# Tuning a minibinder against a Streptomycetaceae response regulator

A tyrosine stands out from a helix of the target, a response regulator transcription factor from Streptomycetaceae. Together with a nearby valine and histidine, its ring offers a surface for nonpolar side chains, bordered by positively charged lysines and arginines.

Target sequence: MTKPFGMRELDARLRVALRHHAADDTAGQLTELTAGPLTLDLVHYQATYHGQPLDLTLKEFDVLAFLARHVGKVCTRRMILENVWGPSYANETHYLKVYAYRIRKKLHDEAGQFLRNDPSVGYLLAVPPAAAAD

Starting minibinder, 71 residues: HLTPEESARRFFEIQKKIRGLDDRFRLEYIDDDPDDDGNKLYVILDPDGKNAIPAVVSPNGEILLWESPNQ

Co-folded model of the target and the binder:
């Protein structure tokens, strides 16, 4: 019997429900991630960018969610690949190249101004300073 | 040995023939993560840029990945 993804999803939903009982900004962070114009609904696996829904695959969502959890930090190619695809994919950087392109196309960010590459390192979400993002 | 650009262009000519793409399709280099072991991303774009066939090409001209891994 193996439903490891479903068990993680159930755990996340239970944590979100408990945080909503507390009713503060911390509960909002556990139910969704925000990174500037990007909002990720961690409960329903839905995303918006500048208020527009994104049609993301599960892997595309997971890449953005990983980066959104690490806003302000450059995530290495290895970190992204291991987290989203698993340890056996840590060196399969050509997958990440294609996923970054497809995500940028869906964001209309072909120039990479939001999903930014830091050469020799990896990727980050380029979120304006907190004062500008609000 | 072909350069990455020569390999991408040969790949493009083959894809045009196999898929029946007209002459308005273009091969475009996507300058992203240029230090990724020298791997380069090329895309074949339809005339309005809405459909793309990606190809990742190694420094020695090998095509590593040429269709969406989403499927």
């Amino acid at each position: 019997m193996t439903k490891p993804f479903g068990m993680r999803e159930l755990d996340a939903r239970l944590r979100v429900a408990l945080r909503h009982h507390a009713a503060d900004d911390t509960a909002g962070q556990l139910t969704e991630l925000t990174a500037g114009p990007l909002t990720l609904d961690l409960v329903h696996y839905q995303a918006t960018y500048h208020g527009q829904p994104l049609d993301l695959t599960l892997k595309e969502f997971d890449v953005l969610a990983f980066l959104a959890r690490h806003v302000g930090k450059v995530c290495t190619r290895r970190m992204i690949l291991e987290n989203v695809w698993g340890p056996s994919y840590a060196n399969e950087t050509h997958y990440l190249k294609v996923y970054a392109y497809r995500i940028r196309k869906k964001l209309h960010d072909e120039a990479g101004q939001f999903l930014r590459n830091d050469p020799s390192v990896g990727y980050l979400l380029a979120v304006p300073p907190a004062a500008a993002a609000d | 040995h072909l350069t990455p650009e020569e390999s991408a262009r040969r790949f493009f000519e083959i894809q045009k023939k196999i898929r029946g793409l007209d002459d308005r399709f273009r091969l475009e280099y996507i300058d992203d993560d240029p230090d990724d072991d020298g791997n380069k991303l090329y895309v074949i774009l339809d005339p309005d840029g809405k459909n793309a066939i990606p190809a990742v090409v190694s420094p020695n001209g090998e095509i590593l990945l040429w269709e969406s891994p989403n499927q």

All structures and binding outcomes described here are computed, and none comes from an assay.

In the starting design, binder residues I30, L41 and V43 gather around that tyrosine, target Y101. The binder's strands also lay P54, V56, L64 and L65 against the stretch from target H94 to V98, while its loop aspartates D32, D33 and D36 pair with the basic border. Each variant is built from and compared with the parent, the best design at that point, and its edits carry forward only if it ranks higher.

## 1. D36A/L45R

The model suggests that D36A/L45R leaves affinity for the target about where it was. Alanine in the binder's loop gives up the salt bridges from D36 to target R77 and K97 and only grazes target P119. On strand 2, arginine loses the faint contact of L45 with target Y101.

Meanwhile, binder D33 gains a salt bridge to target R104 and contact with target Y123, and binder P34 gains a backbone hydrogen bond with target N117. These gains may offset the losses. Neither edit is kept.

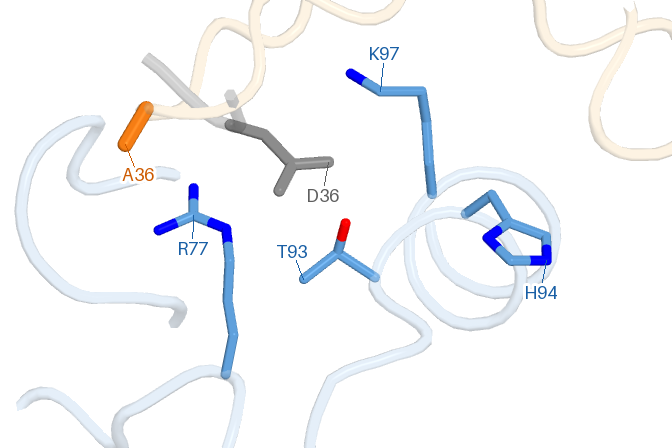
D36A, with the old side chain in gray, the new one in orange, and target R77, T93, H94 and K97 in blue. These views use one predicted model apiece and draw its polar contacts as dashes; a bond that most other predictions lack is treated as absent in the text.

## 2. D36P

What D36P does to predicted binding is strengthen it. Proline also surrenders the salt bridges, and it sits lightly against target R77, P119 and S120. Binder D33 again picks up target R104 and Y123, while binder P34 now forms a backbone hydrogen bond with target R77.

Because its ring restricts the backbone, proline may hold the loop in a useful shape more firmly than alanine does, although the alanine variant also carries L45R. The D36P design becomes the parent.

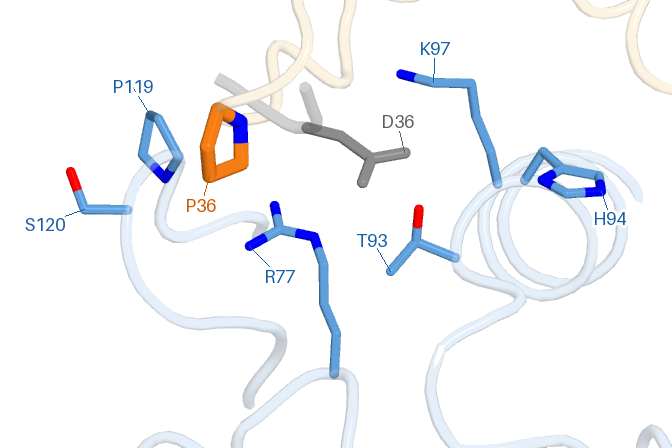
D36P beside target R77, K97, P119 and S120.

## 3. D35I

With D35I on the binder, predicted binding falls far below the parent's. In the parent, this loop aspartate forms a salt bridge with target K97. The variant cannot be placed reliably on the target, so its contacts are unknown. Isoleucine has no charge to offer the lysine, a loss that plausibly matters more now that binder D36 is gone. D35 stays.

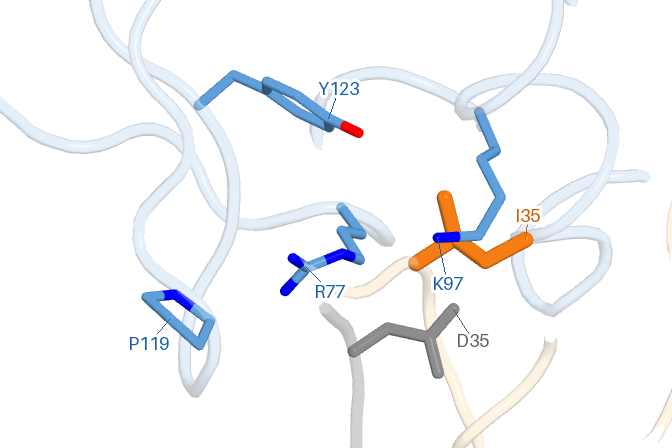
D35I laid onto the parent's pose, near target R77, K97, P119 and Y123.

## 4. P54V

For P54V, the computed call is no real difference. Proline on strand 3 rests against target V98, and valine keeps that contact while also reaching target Y101. Binder E67 and S68 gain polar links to target R102, but binder N39 loses its backbone hydrogen bond with target K97. One compact nonpolar residue seems to serve about as well as the other, and the parent is unchanged.

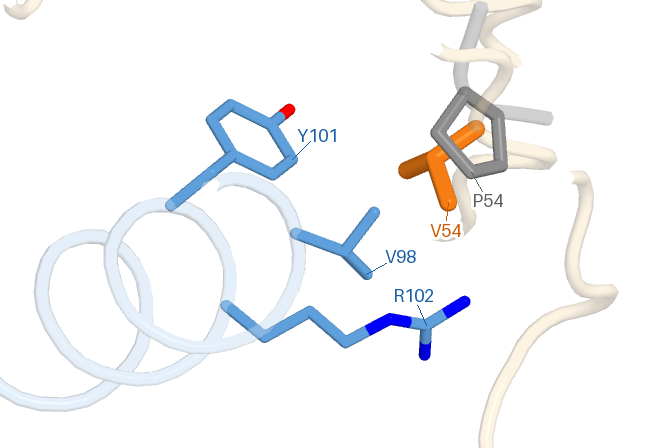
P54V with target V98, Y101 and R102.

## 5. L65T

The model suggests that L65T leaves affinity roughly unchanged. Leucine on strand 4 lies across target H94, Y95 and V98, whereas the shorter, more polar threonine makes no lasting contact. Losing that packing would ordinarily carry a cost, and the contacts do not explain why none appears. The parent keeps L65.

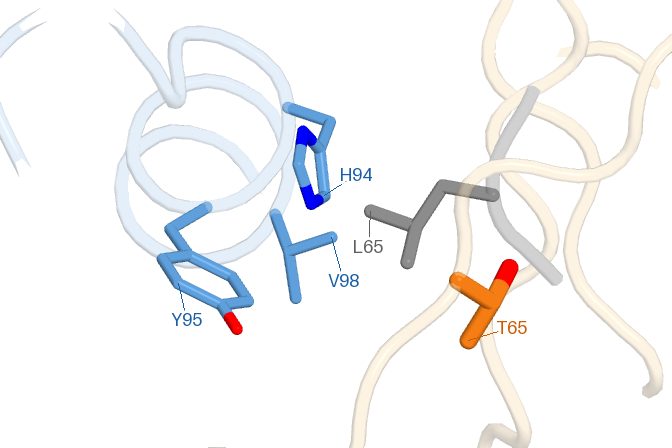
L65T opposite target H94, Y95 and V98.

## 6. D33L

What D33L does to predicted binding is weaken it sharply. In the parent's loop, D33 forms a salt bridge with target R104, a hydrogen bond with target Y123 and a backbone hydrogen bond with target K97, while nestling against target N117 and Y123. With leucine, no dependable arrangement of the complex emerges.

Leucine resembles aspartate in its branching, but its side chain has neither charge nor hydrogen bond acceptors. This suggests that the site needs the carboxylate's chemistry. The edit is dropped.

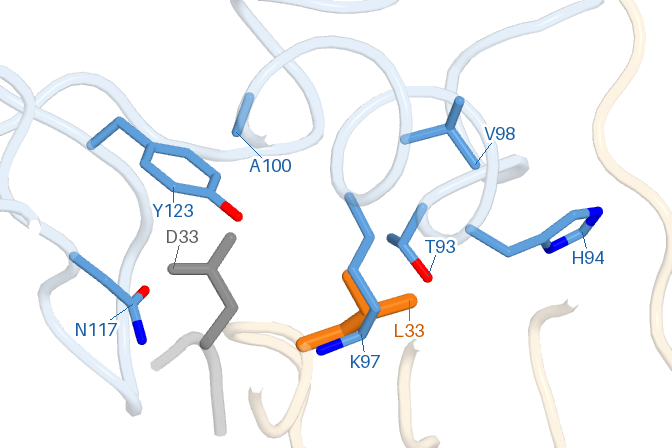
D33L superimposed on the parent's pose, among target K97, A100, N117 and Y123.

## 7. L45G

With L45G on the binder, modelled binding is about level with the parent's. Leucine on strand 2 only brushes target Y101 and K105. Glycine loses those contacts, and the backbone hydrogen bond between binder G49 and target K105 also disappears. As in variant 1, position 45 appears peripheral to the interface. L45 is retained.

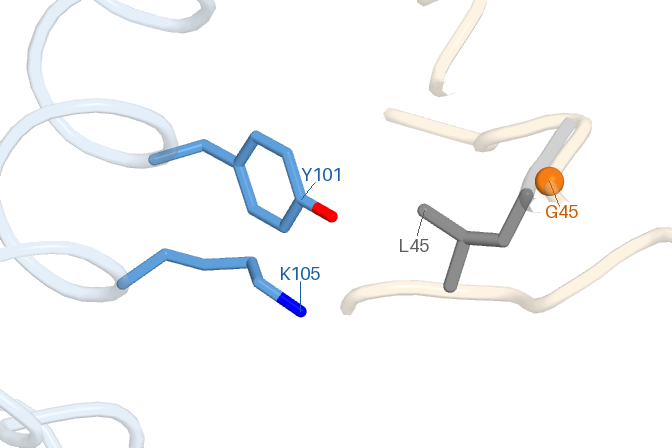
L45G near target Y101 and K105.

## 8. N51E

For N51E, the computed call is better. The loop asparagine has no persistent partner, but the longer glutamate lies against target Y101 and forms a salt bridge with target R102. Its methylene groups suit the ring, and its negative tip suits the arginine. These additions apparently outweigh the loss of the salt bridge between binder D32 and target R104. N51E joins D36P in the parent.

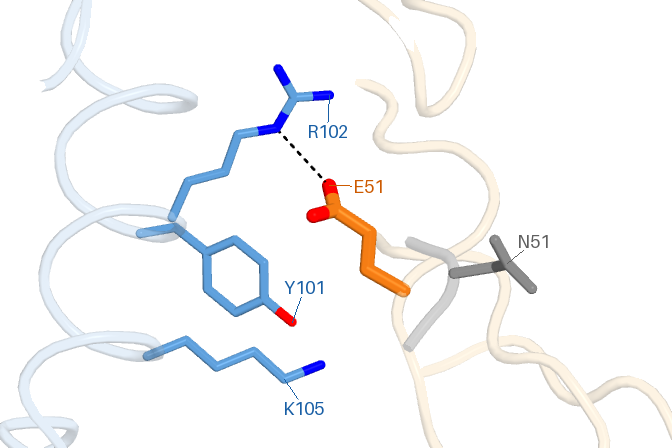
N51E alongside target Y101, R102 and K105.

## 9. L65M/E67R

The model suggests that L65M/E67R leaves affinity close to the parent's. Both edits lie on strand 4. Methionine trades leucine's packing against target H94, Y95 and V98 for a glancing contact with H94. Arginine makes no stable contact, where glutamate had just reached target R102.

The charge reversal may be tolerated because E67 is so loosely engaged in this parent, though the edits' separate effects are unknown. Neither carries forward.

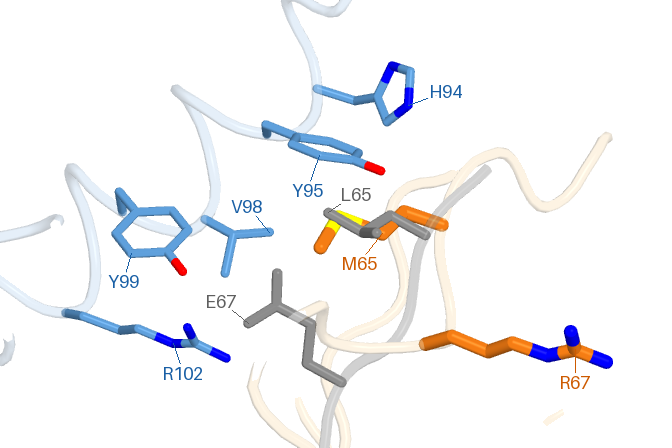
L65M/E67R facing target H94, Y95, V98, Y99 and R102.

## 10. D33F/P36I

What D33F/P36I does to predicted binding is weaken it greatly. Phenylalanine removes the carboxylate that links the binder's loop to target R104 and Y123, and isoleucine replaces a proline now resting against target R77. The modelled placement is too uncertain to yield new contacts.

Variant 6 suggests that losing D33 could be enough to cause the drop, so the share due to P36I cannot be judged. Both edits are discarded.

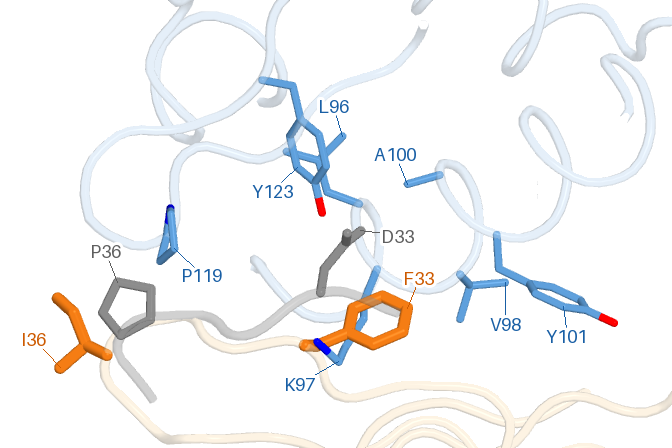
D33F/P36I overlaid on the parent's pose, with target K97, Y101, P119 and Y123.

## 11. D32Q/P54A

With D32Q/P54A on the binder, predicted binding rises above the parent's. Loop residue D32, having lost its salt bridge, only skims target K97. Glutamine is longer and can donate a hydrogen bond, and it forms one with the backbone of target E110. On strand 3, alanine preserves proline's contact with target V98. Binder N39 also settles against target K97, and binder E67 against target R102.

The new hydrogen bond is a plausible contributor, but so is freeing a strand of proline, and no variant separates them. Both edits enter the parent.

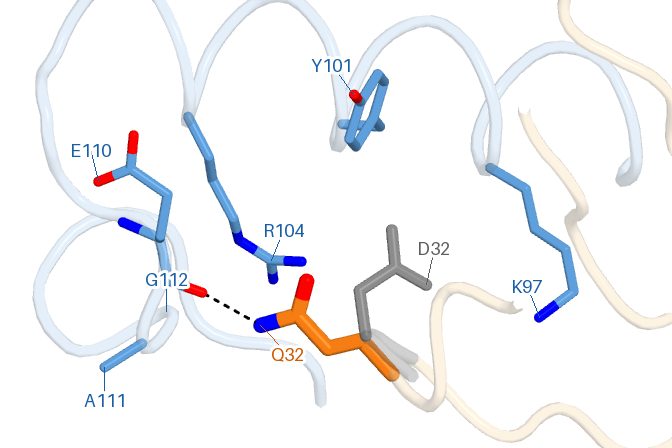
D32Q with target K97, R104, E110, A111 and G112.

## 12. L65S

For L65S, the computed call is worse. Leucine in this parent covers target H94 and Y95, while serine scarcely reaches H94. Binder L41 gains contact with target V98.

Lost packing alone is an incomplete explanation, since threonine and methionine shed contacts here without an evident penalty. Serine may support strand 4 less well than they do, or this parent may depend more on the leucine. L65 stays.

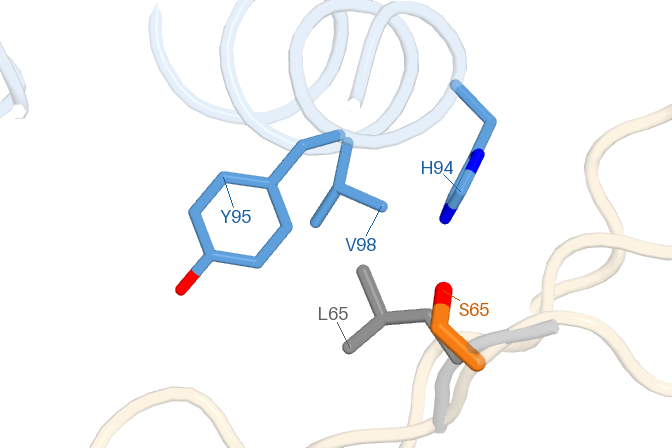
L65S next to target H94, Y95 and V98.

## 13. D31N

The model suggests that D31N leaves affinity essentially where it was. Neither aspartate nor asparagine at this loop position holds a contact with the target. Unlike binder D33 and D35, this aspartate has no partner, which probably explains why its charge is dispensable. The edit is not adopted.

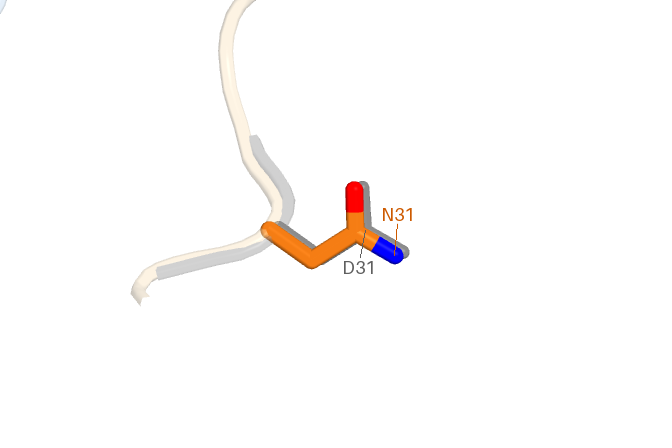
D31N, with no target residue close enough to be drawn.

## 14. L64Y/P69E

What L64Y/P69E does to predicted binding is weaken it. Tyrosine on strand 4 keeps leucine's contact with target H94. In the following loop, proline only grazes target R102, whereas glutamate forms a salt bridge with it, hydrogen bonds to target Y99 and meets target T57. It also comes close to the negative charge of target E60.

Elsewhere, binder Q32 gains a backbone hydrogen bond with target K97, binder W66 takes over target H94 and Y95 from binder L65, and binder A54 loses target V98. Charge repulsion or the rearranged packing could be responsible, so neither edit can be singled out. The parent stands.

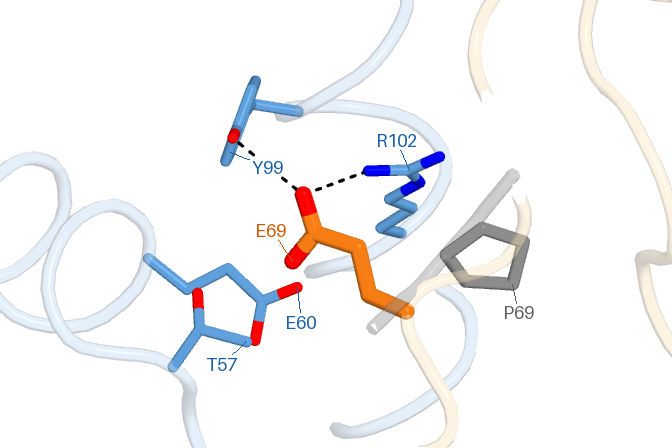
P69E among target T57, E60, Y99 and R102.

## 15. E67L

With E67L on the binder, modelled binding goes up relative to the parent. Glutamate on strand 4 lies along target R102 and forms a salt bridge with it, while leucine turns to target V98. Binder Q71 gains a backbone hydrogen bond with target Y99, although binder D37 loses its hydrogen bond to target T93 and binder E51 leaves target Y101.

Covering the nonpolar valine may be worth more than pairing with an arginine that binder E51 already engages. E67L is carried forward.

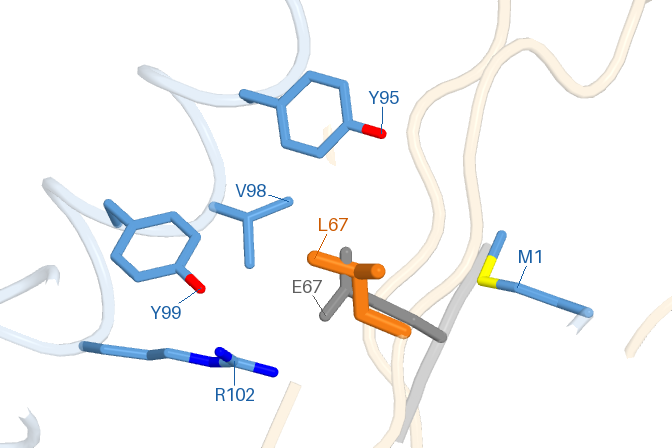
E67L beside target Y95, V98, Y99 and R102.

## 16. Q71Y

For Q71Y, the computed call is worse. The binder's C-terminal residue keeps its backbone hydrogen bond with target Y99 and adds another with target R102, so the contacts do not account for the decline. A bulky ring may simply be harder to accommodate here. Q71 remains.

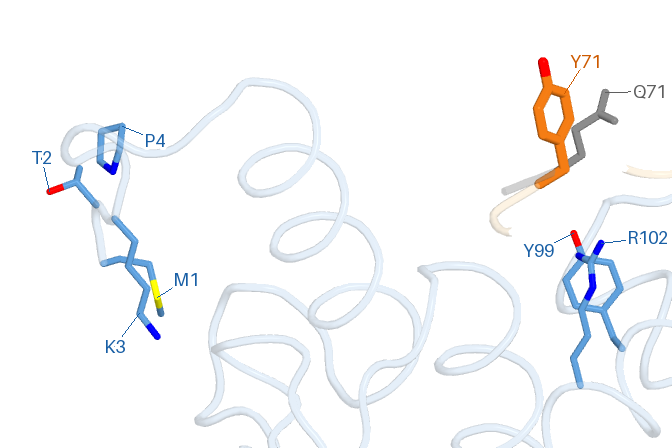
Q71Y near target M1, T2, K3, P4, Y99 and R102.

## 17. W66L

The model suggests that W66L leaves affinity much as before. Neither tryptophan nor leucine at this strand 4 position engages the target steadily, which is consistent with the small effect. Binder L41 gains contact with target V98 without apparent benefit, and the parent keeps W66.

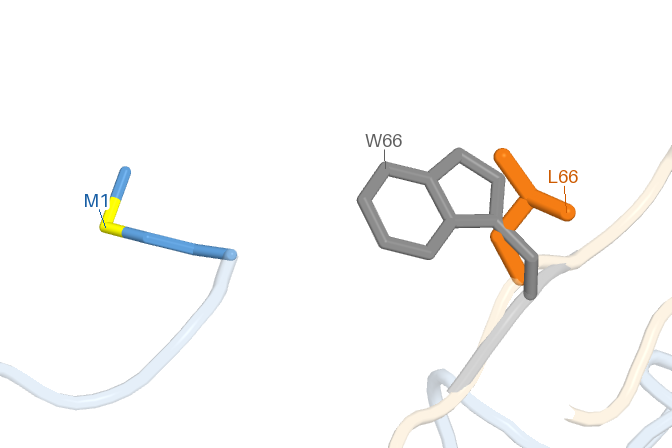
W66L with target M1.

## What the target wants from a binder

The best design is variant 15, which carries D32Q/D36P/N51E/P54A/E67L. Its predicted binding is far better than that of the starting design, and its interface is modelled with confidence.

Final sequence: HLTPEESARRFFEIQKKIRGLDDRFRLEYIDQDPDPDGNKLYVILDPDGKEAIAAVVSPNGEILLWLSPNQ

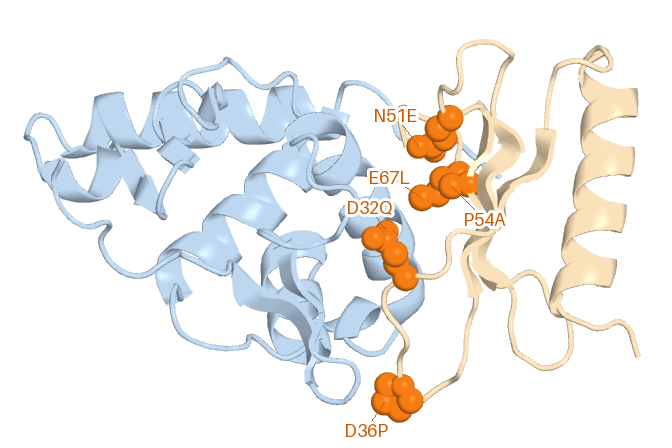
The whole final complex, with the target in pale blue, the binder in pale orange and the side chains that differ from the start as orange spheres.

The predictions favor acidic side chains placed directly against the target's basic border. Binder D33 pairs with target R104 and hydrogen bonds to target Y123, binder D35 pairs with target K97, and binder E51 reaches target R102. Proline is favored at binder position 36, as is the combination of glutamine at 32 and alanine at 54.

Along the target's helix, the favored design presents nonpolar side chains. Binder A54 and L67 cover target V98, and binder L65 lies against target H94 and Y95. Binder I30, L41 and V43 surround target Y101, and binder V56 meets target H94 and K97, although no variant tests those positions. Binder positions 31, 45 and 66 tolerate the replacements tried.

Above all, the predictions argue against hydrophobic replacements for binder D33 or D35. They also disfavor serine at 65, tyrosine at 71 and the L64Y/P69E pair, which brings an acid close to target E60.